A minibinder against the immunity protein Imm1

The starting design was a 70-residue minibinder that laid its second and third helices, and the loop between them, across the strands and loops of Imm1, an immunity protein from Pseudonocardiaceae. All structures and binding outcomes here were computed, and none was measured in an experiment.

Target sequence: MVALEAWFDRNAEGPTIVHTPAELDAVLDTVVEWNMPTTVQLLTADNPGHVLLDVGLDARTGRGVLYYFGPDKPDGWISKGPYAAEPPPIYYFTGSDTEFPADAEIPLADARRAAHEFMHNGGGWPNGIEGQPRWD

Starting binder: MPKAIKEVYNIALKYAEKYGEPAVYNFLLFVGSYERSPNVDVDWVIKRLLRYKDEMPKEAVEEILKALKQ

Predicted complex (target, then binder):
Amino acid sequence: MVALEAWFDRNAEGPTIVHTPAELDAVLDTVVEWNMPTTVQLLTADNPGHVLLDVGLDARTGRGVLYYFGPDKPDGWISKGPYAAEPPPIYYFTGSDTEFPADAEIPLADARRAAHEFMHNGGGWPNGIEGQPRWD
Amino acid sequence: MPKAIKEVYNIALKYAEKYGEPAVYNFLLFVGSYERSPNVDVDWVIKRLLRYKDEMPKEAVEEILKALKQ
Repeated sequence: MVALEAWFDRNAEGPTIVHTPAELDAVLDTVVEWNMPTTVQLLTADNPGHVLLDVGLDARTGRGVLYYFGPDKPDGWISKGPYAAEPPPIYYFTGSDTEFPADAEIPLADARRAAHEFMHNGGGWPNGIEGQPRWD
Repeated sequence: MPKAIKEVYNIALKYAEKYGEPAVYNFLLFVGSYERSPNVDVDWVIKRLLRYKDEMPKEAVEEILKALKQ
């Protein structure tokens, strides 16, 4: 288990530092309460230049998405779920929008669990979540 | 990825290869996350850059800032 930097609040001067699963849930709960498709970008606090996990959360649909870069996925990895969104889903990160593949969405609960798995496994792709290569 | 952000990505890549500093790789990954983003909040990108500026080569910070402000 590792401490995280959580980037999600465009009004903050920097990241929220997350030391515990309870602090991670507080961040995720805050974003879910915004009630629009929003990304929390997670980095490991001890090596922030090594891995990145974007956790997209959308309370309106009960869905989320994941976007990951790490040593074993240098070209990027995206969640693959049971939905077929039309049009392709869009998630916002501090005012920037990102379009995801039509089949990228997973249940919101799985996106939240994935954030915890990232914290627990020290910055790897979350266990138990199917992924796919980033576009191309 | 907007053209200006793609330029910033290429600058960050150059300095990541030249110096190998973790903070530059962090910034490179962050900018890379915008590959499928038609709109990017430049003020946020600047904020992210400045958060780590003391851990990055000064010439990298200066060149990236210049590109972001054009």

Each mutation changed the binder, and each mutant was built on and compared with the running best, initially this design.

N26Q lengthened a helix 2 asparagine that lay against target Pro48 and Gly49, hydrogen bonding to the proline's backbone. Predicted affinity stayed about the same. Glutamine lost the bond but reached target Leu43, perhaps an even trade.

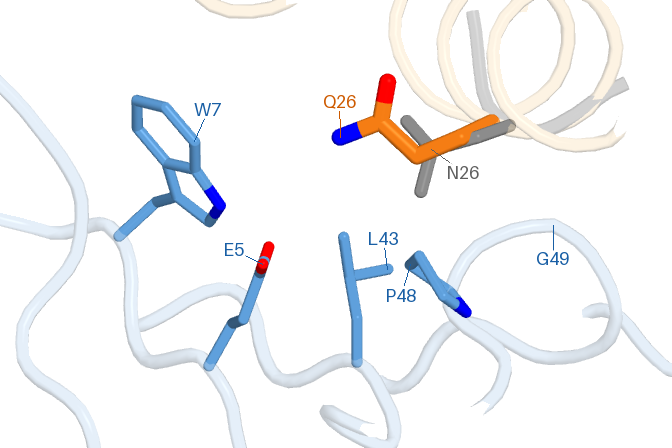
N26Q near target Leu43, Pro48 and Gly49, with the old side chain gray, the new one orange and target residues blue. The close-ups each come from a single predicted structure, whose polar contacts are dashed; the discussion ignores those that don't recur across predictions.

P22K replaced a helix 2 proline that only grazed target Gly49. The modelled interaction was essentially unchanged. Lysine rested against target Asn47, a contact that apparently added little.

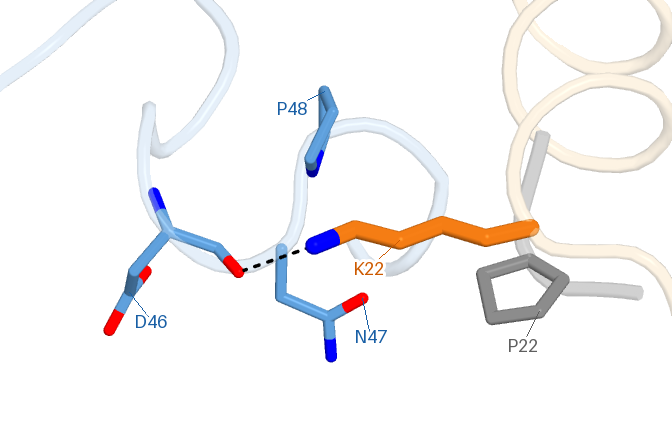
P22K beside target Asp46, Asn47 and Pro48.

In the binder's loop, D41Y removed an aspartate that formed a salt bridge with target Arg10. Expected affinity held level. Tyrosine leaned on target Arg10 and Gly95, possibly making up for the lost charge pair.

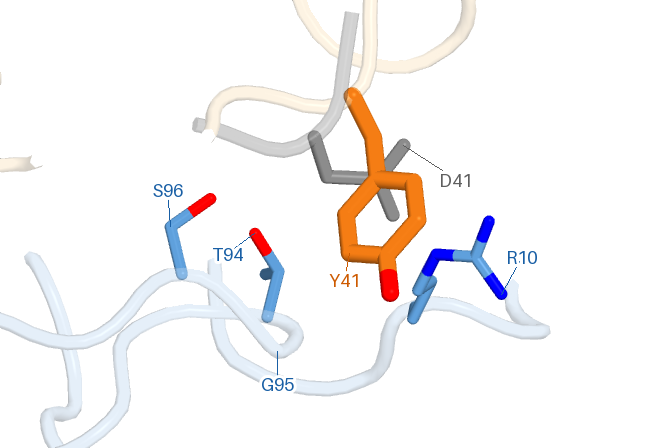
D41Y with target Arg10, Gly95 and Ser96.

R36Y+Y52H changed a loop arginine that touched target Trp135 and paired backbones with Glu99, and a helix 3 tyrosine that contacted target Glu5 and Trp7. The pair was predicted to destabilize the complex. The binder could not be placed reliably, so contacts offered no explanation.

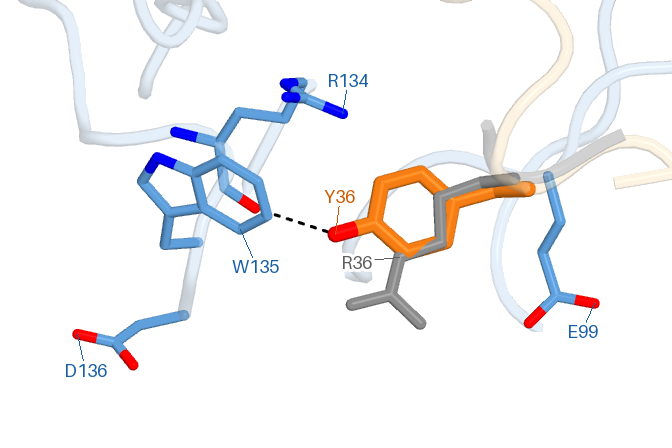
R36Y with target Glu99, Arg134 and Trp135.

L29F enlarged a helix 2 leucine seated on target Val51 and Phe69. Predicted binding hardly moved. Phenylalanine kept the Phe69 contact, suggesting that another hydrophobic side chain could serve here.

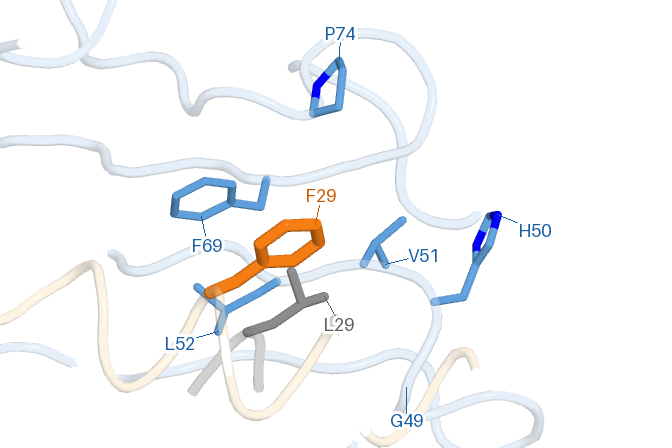
L29F among target Val51, Leu52 and Phe69.

R51Y replaced a helix 3 arginine that formed a salt bridge with target Glu5 and lay on Trp7 and Pro15. The modelled interaction got much stronger, and this mutant became the running best. Tyrosine covered target Trp7, Gly14 and Pro15. A flat ring probably suited that largely nonpolar surface well enough to outweigh the salt bridge.

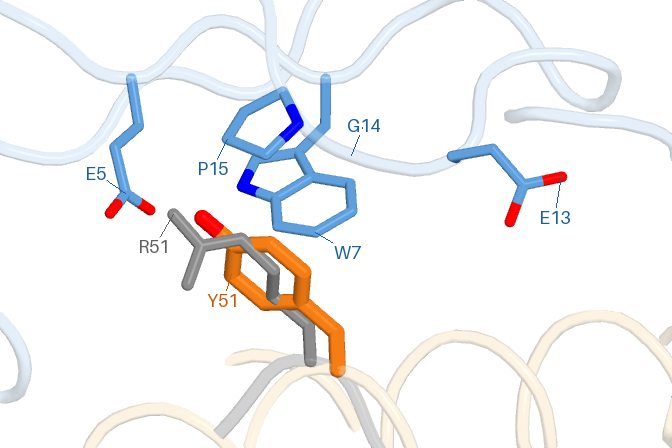
R51Y with target Glu5, Trp7, Gly14 and Pro15.

L29Q put an amide where leucine now touched target Gly49, His50, Val51, Leu52 and Phe69. It was expected to reduce affinity. Glutamine retained only Phe69, and its polar tip was likely a poor match for the hydrophobic patch.

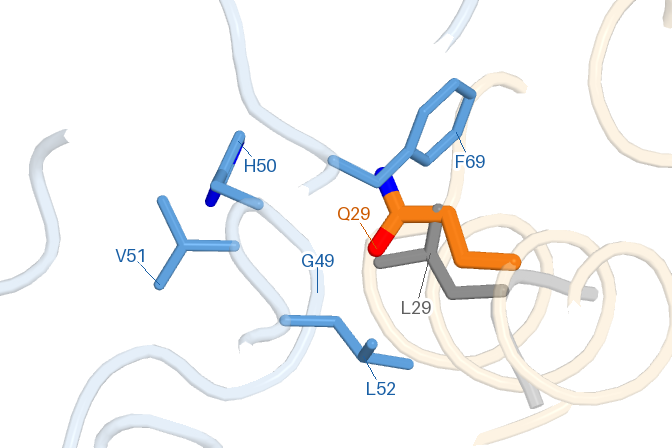
L29Q beside target His50, Val51, Leu52 and Phe69.

S33Q extended a helix 2 serine that hydrogen bonded to target Gln41 and touched Tyr67. The complex was predicted to be about as stable as before. Glutamine preserved both contacts, so there seemed to be room for a longer polar group.

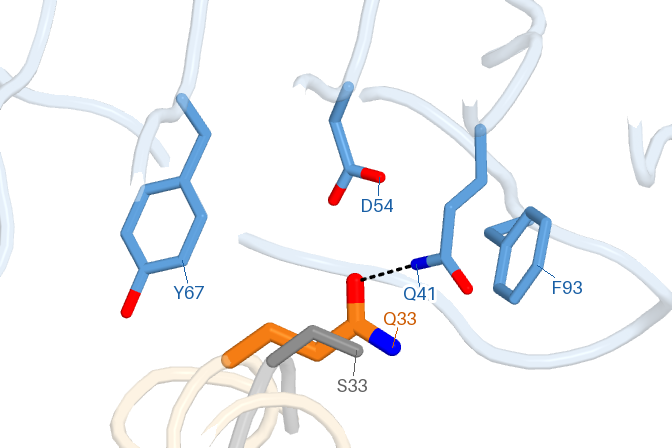
S33Q near target Gln41 and Tyr67.

V40M altered a loop valine that just brushed target Ser96. It was predicted to destabilize the complex severely. Methionine also made little contact, leaving no local explanation. Binder Tyr25 and Leu29 lost some target contacts, so the longer side chain may have disturbed the binder's own packing.

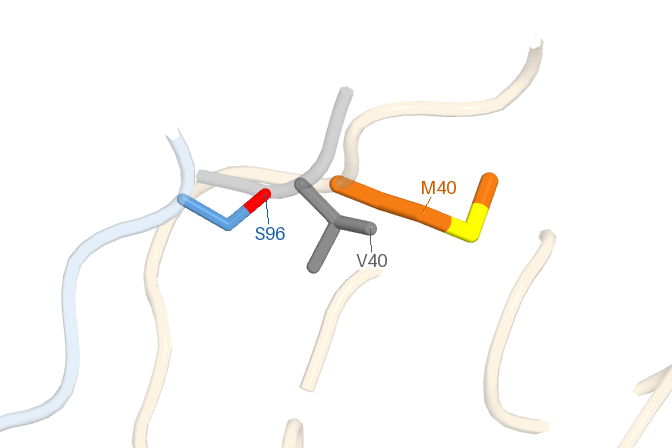
V40M next to target Ser96.

K47E reversed the charge of a helix 3 lysine that hydrogen bonded to the target backbone at Arg10 and Ala12. The modelled interaction got weaker. Glutamate formed a salt bridge with target Arg10, but it cannot donate hydrogen bonds to backbone carbonyls, which probably mattered more.

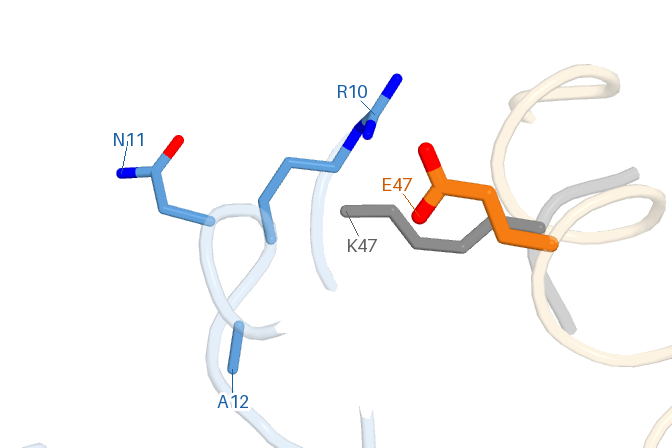
K47E with target Arg10, Asn11 and Ala12.

Y34E+K47W changed that same lysine and a helix 2 tyrosine resting on target Phe93 and Ser96. Together they were expected to reduce affinity sharply. No trustworthy arrangement emerged, so lost aromatic packing and lost backbone bonds were only possible causes.

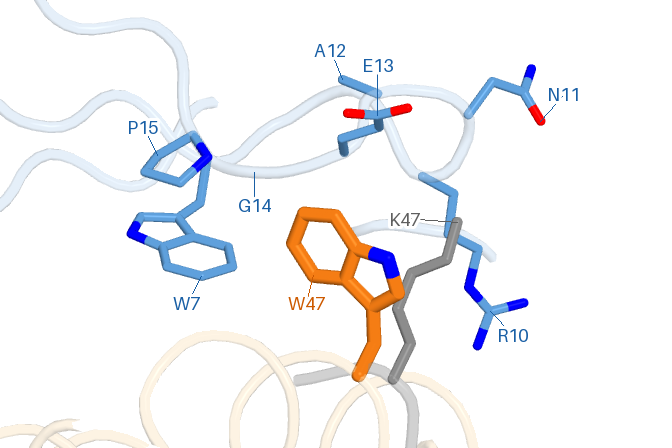
K47W near target Trp7, Arg10 and Ala12.

L29E introduced a charge where leucine met target Gly49 through Leu52, and Phe69. The modelled interaction got far weaker. Of those contacts, glutamate kept only Phe69. Stripping water from a carboxylate is costly, which could explain why it fared worse than glutamine.

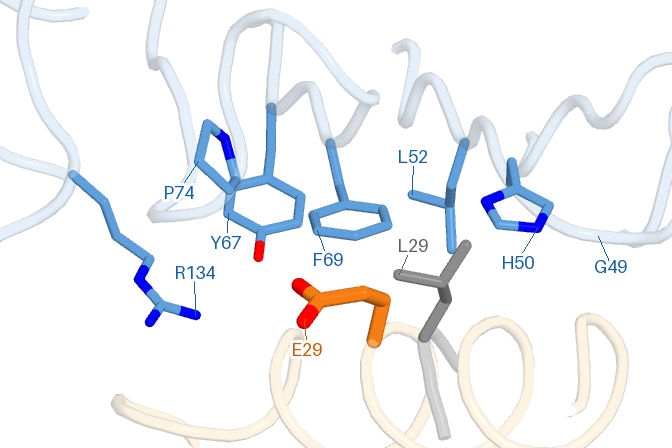
L29E with target His50, Leu52 and Phe69.

G32K+W44Y replaced a helix 2 glycine that scarcely reached target Tyr67 and Arg134, and a helix 3 tryptophan that touched target Trp7 and Arg10 and hydrogen bonded to Thr94. The pair was predicted to stabilize the complex, and both joined R51Y in the running best. Lysine reached target Phe69 and Asp75 and bonded to the Pro74 backbone, while tyrosine settled against target Arg10, Phe93 and Thr94. Filling the space beside glycine or refitting the ring may have helped, but neither mutation was tried alone.

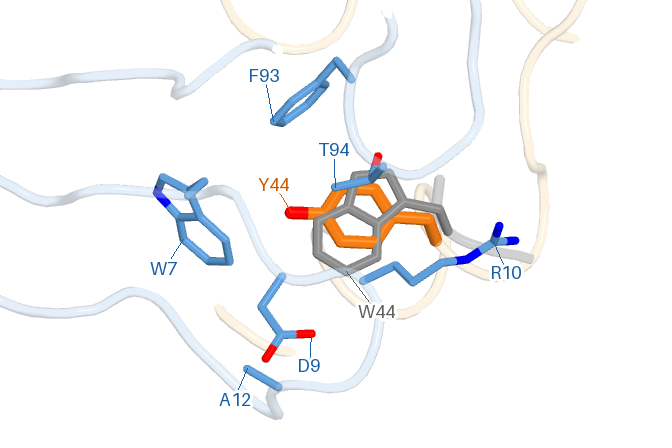
W44Y among target Trp7, Arg10, Phe93 and Thr94.

F30L+R36V shrank a helix 2 phenylalanine lying on target Phe93 and the loop arginine that contacted target Glu99 and Trp135. This mutant was expected to reduce affinity. Leucine hardly reached Phe93, and valine touched target Tyr67 but lost Trp135 and the backbone bond to Glu99. Either shorter side chain could have been responsible.

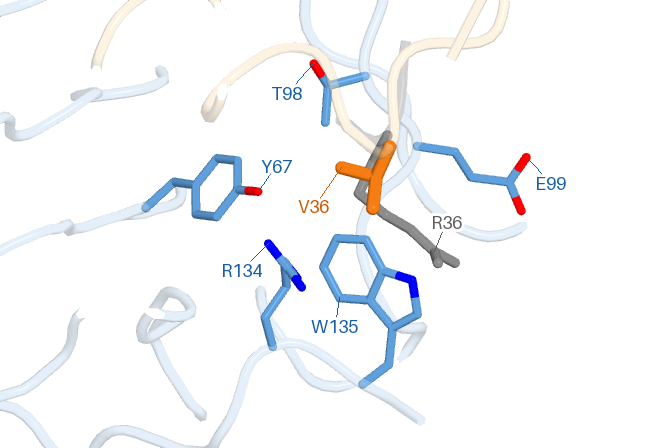
R36V with target Tyr67, Glu99 and Trp135.

D41N neutralized the loop aspartate, which paired with target Arg10 and bonded through its backbone to Ser96. It was expected to enhance affinity and was carried into the running best. Asparagine gave up the salt bridge, kept the Ser96 bond, touched target Gly95 and bonded to the Thr94 backbone. Its amide can donate a hydrogen bond where aspartate cannot, a likely advantage that the earlier tyrosine did not realize.

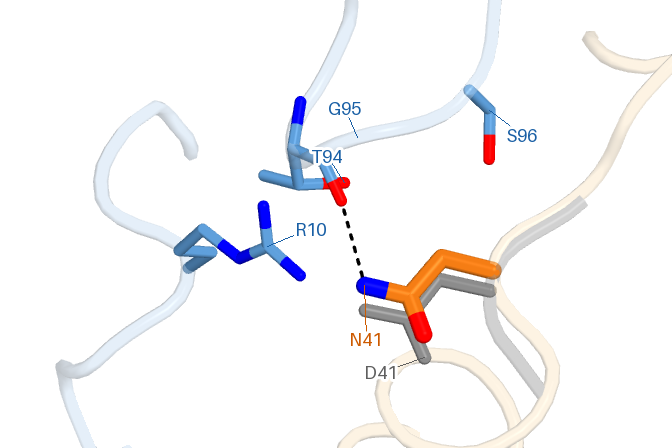
D41N beside target Arg10, Thr94, Gly95 and Ser96.

N41D+R48K removed that asparagine from target Thr94 and Gly95, and changed a helix 3 arginine that lay on target Trp7 and bonded to Gln41. The pair was predicted to destabilize the complex greatly. Aspartate returned to target Arg10, while lysine kept both of arginine's contacts. Undoing D41N probably explained part of the loss, but the lysine's share was not isolated.

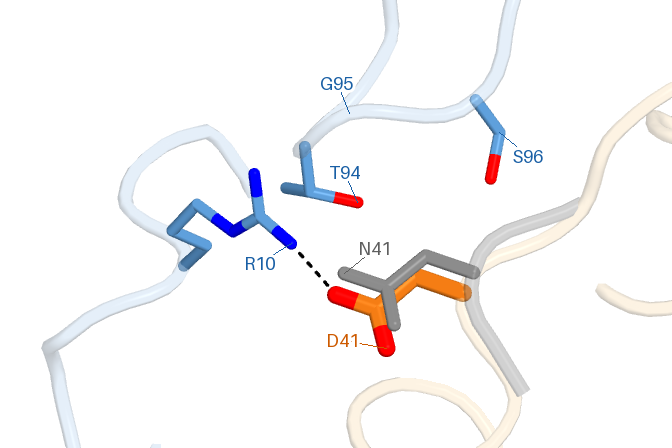
N41D with target Arg10, Thr94 and Gly95.

L29Q+N41D paired the same reversal with replacement of the leucine, now on target His50, Val51 and Leu52. The modelled interaction got much weaker. Glutamine held only Leu52, and aspartate traded the target Thr94 bond for Arg10. Each residue had been less favorable on its own, so their costs plausibly added up.

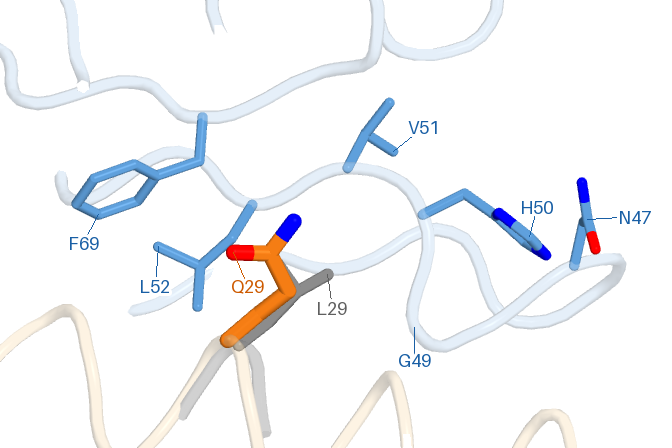
L29Q near target His50, Val51 and Leu52.

R36H+N41W replaced the loop arginine, then against target Tyr67, Arg134 and Trp135, and the asparagine bonded to target Thr94. Predicted affinity was about the same, and the running best stood. Histidine retained Tyr67, Trp135 and the backbone bond to target Glu99. Tryptophan lay against target Arg10, perhaps offsetting the lost amide bond.

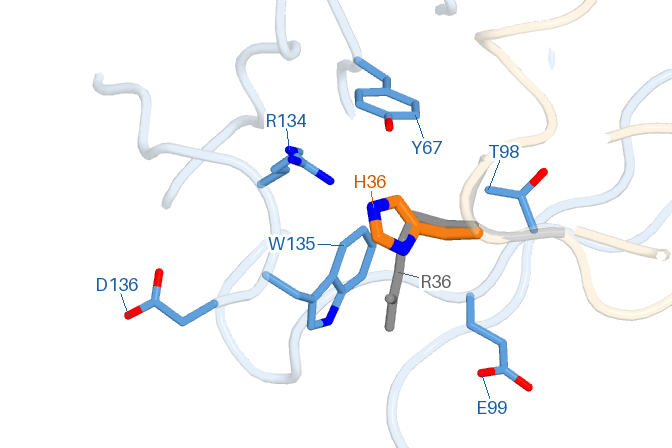
R36H with target Tyr67, Glu99, Arg134 and Trp135.

The best design overall carried G32K+D41N+W44Y+R51Y. It was predicted to bind far better than the start, with a confidently modelled interface.

Final binder: MPKAIKEVYNIALKYAEKYGEPAVYNFLLFVKSYERSPNVNVDYVIKRLLYYKDEMPKEAVEEILKALKQ

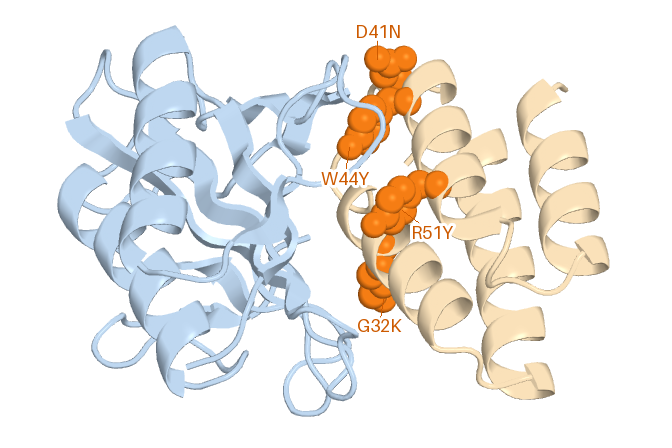
The final complex, with the target pale blue, the binder pale orange and side chains that differ from the start as orange spheres.

For a binder to Imm1, the predictions favored an aromatic ring at binder position 51, over target Trp7, Gly14 and Pro15, and a hydrophobic side chain at 29, facing target Val51 and Leu52. The best design kept binder Phe30 and Tyr34 against target Phe93 and binder Arg48 against target Trp7 and Gln41, although none of the three was varied alone. Binder Lys32 and Tyr44 were favored as a pair.

Among polar contacts, the predictions preferred hydrogen bonds to the target backbone, from binder Asn41 and Lys47, over salt bridges to target Arg10. At binder position 36, arginine or histidine preserved the contacts with target Glu99 and Trp135. The choices to avoid in the binder, by these predictions, were polar or charged groups at 29, acidic residues at 41 and 47, and methionine in place of Val40, even though that valine hardly met the target.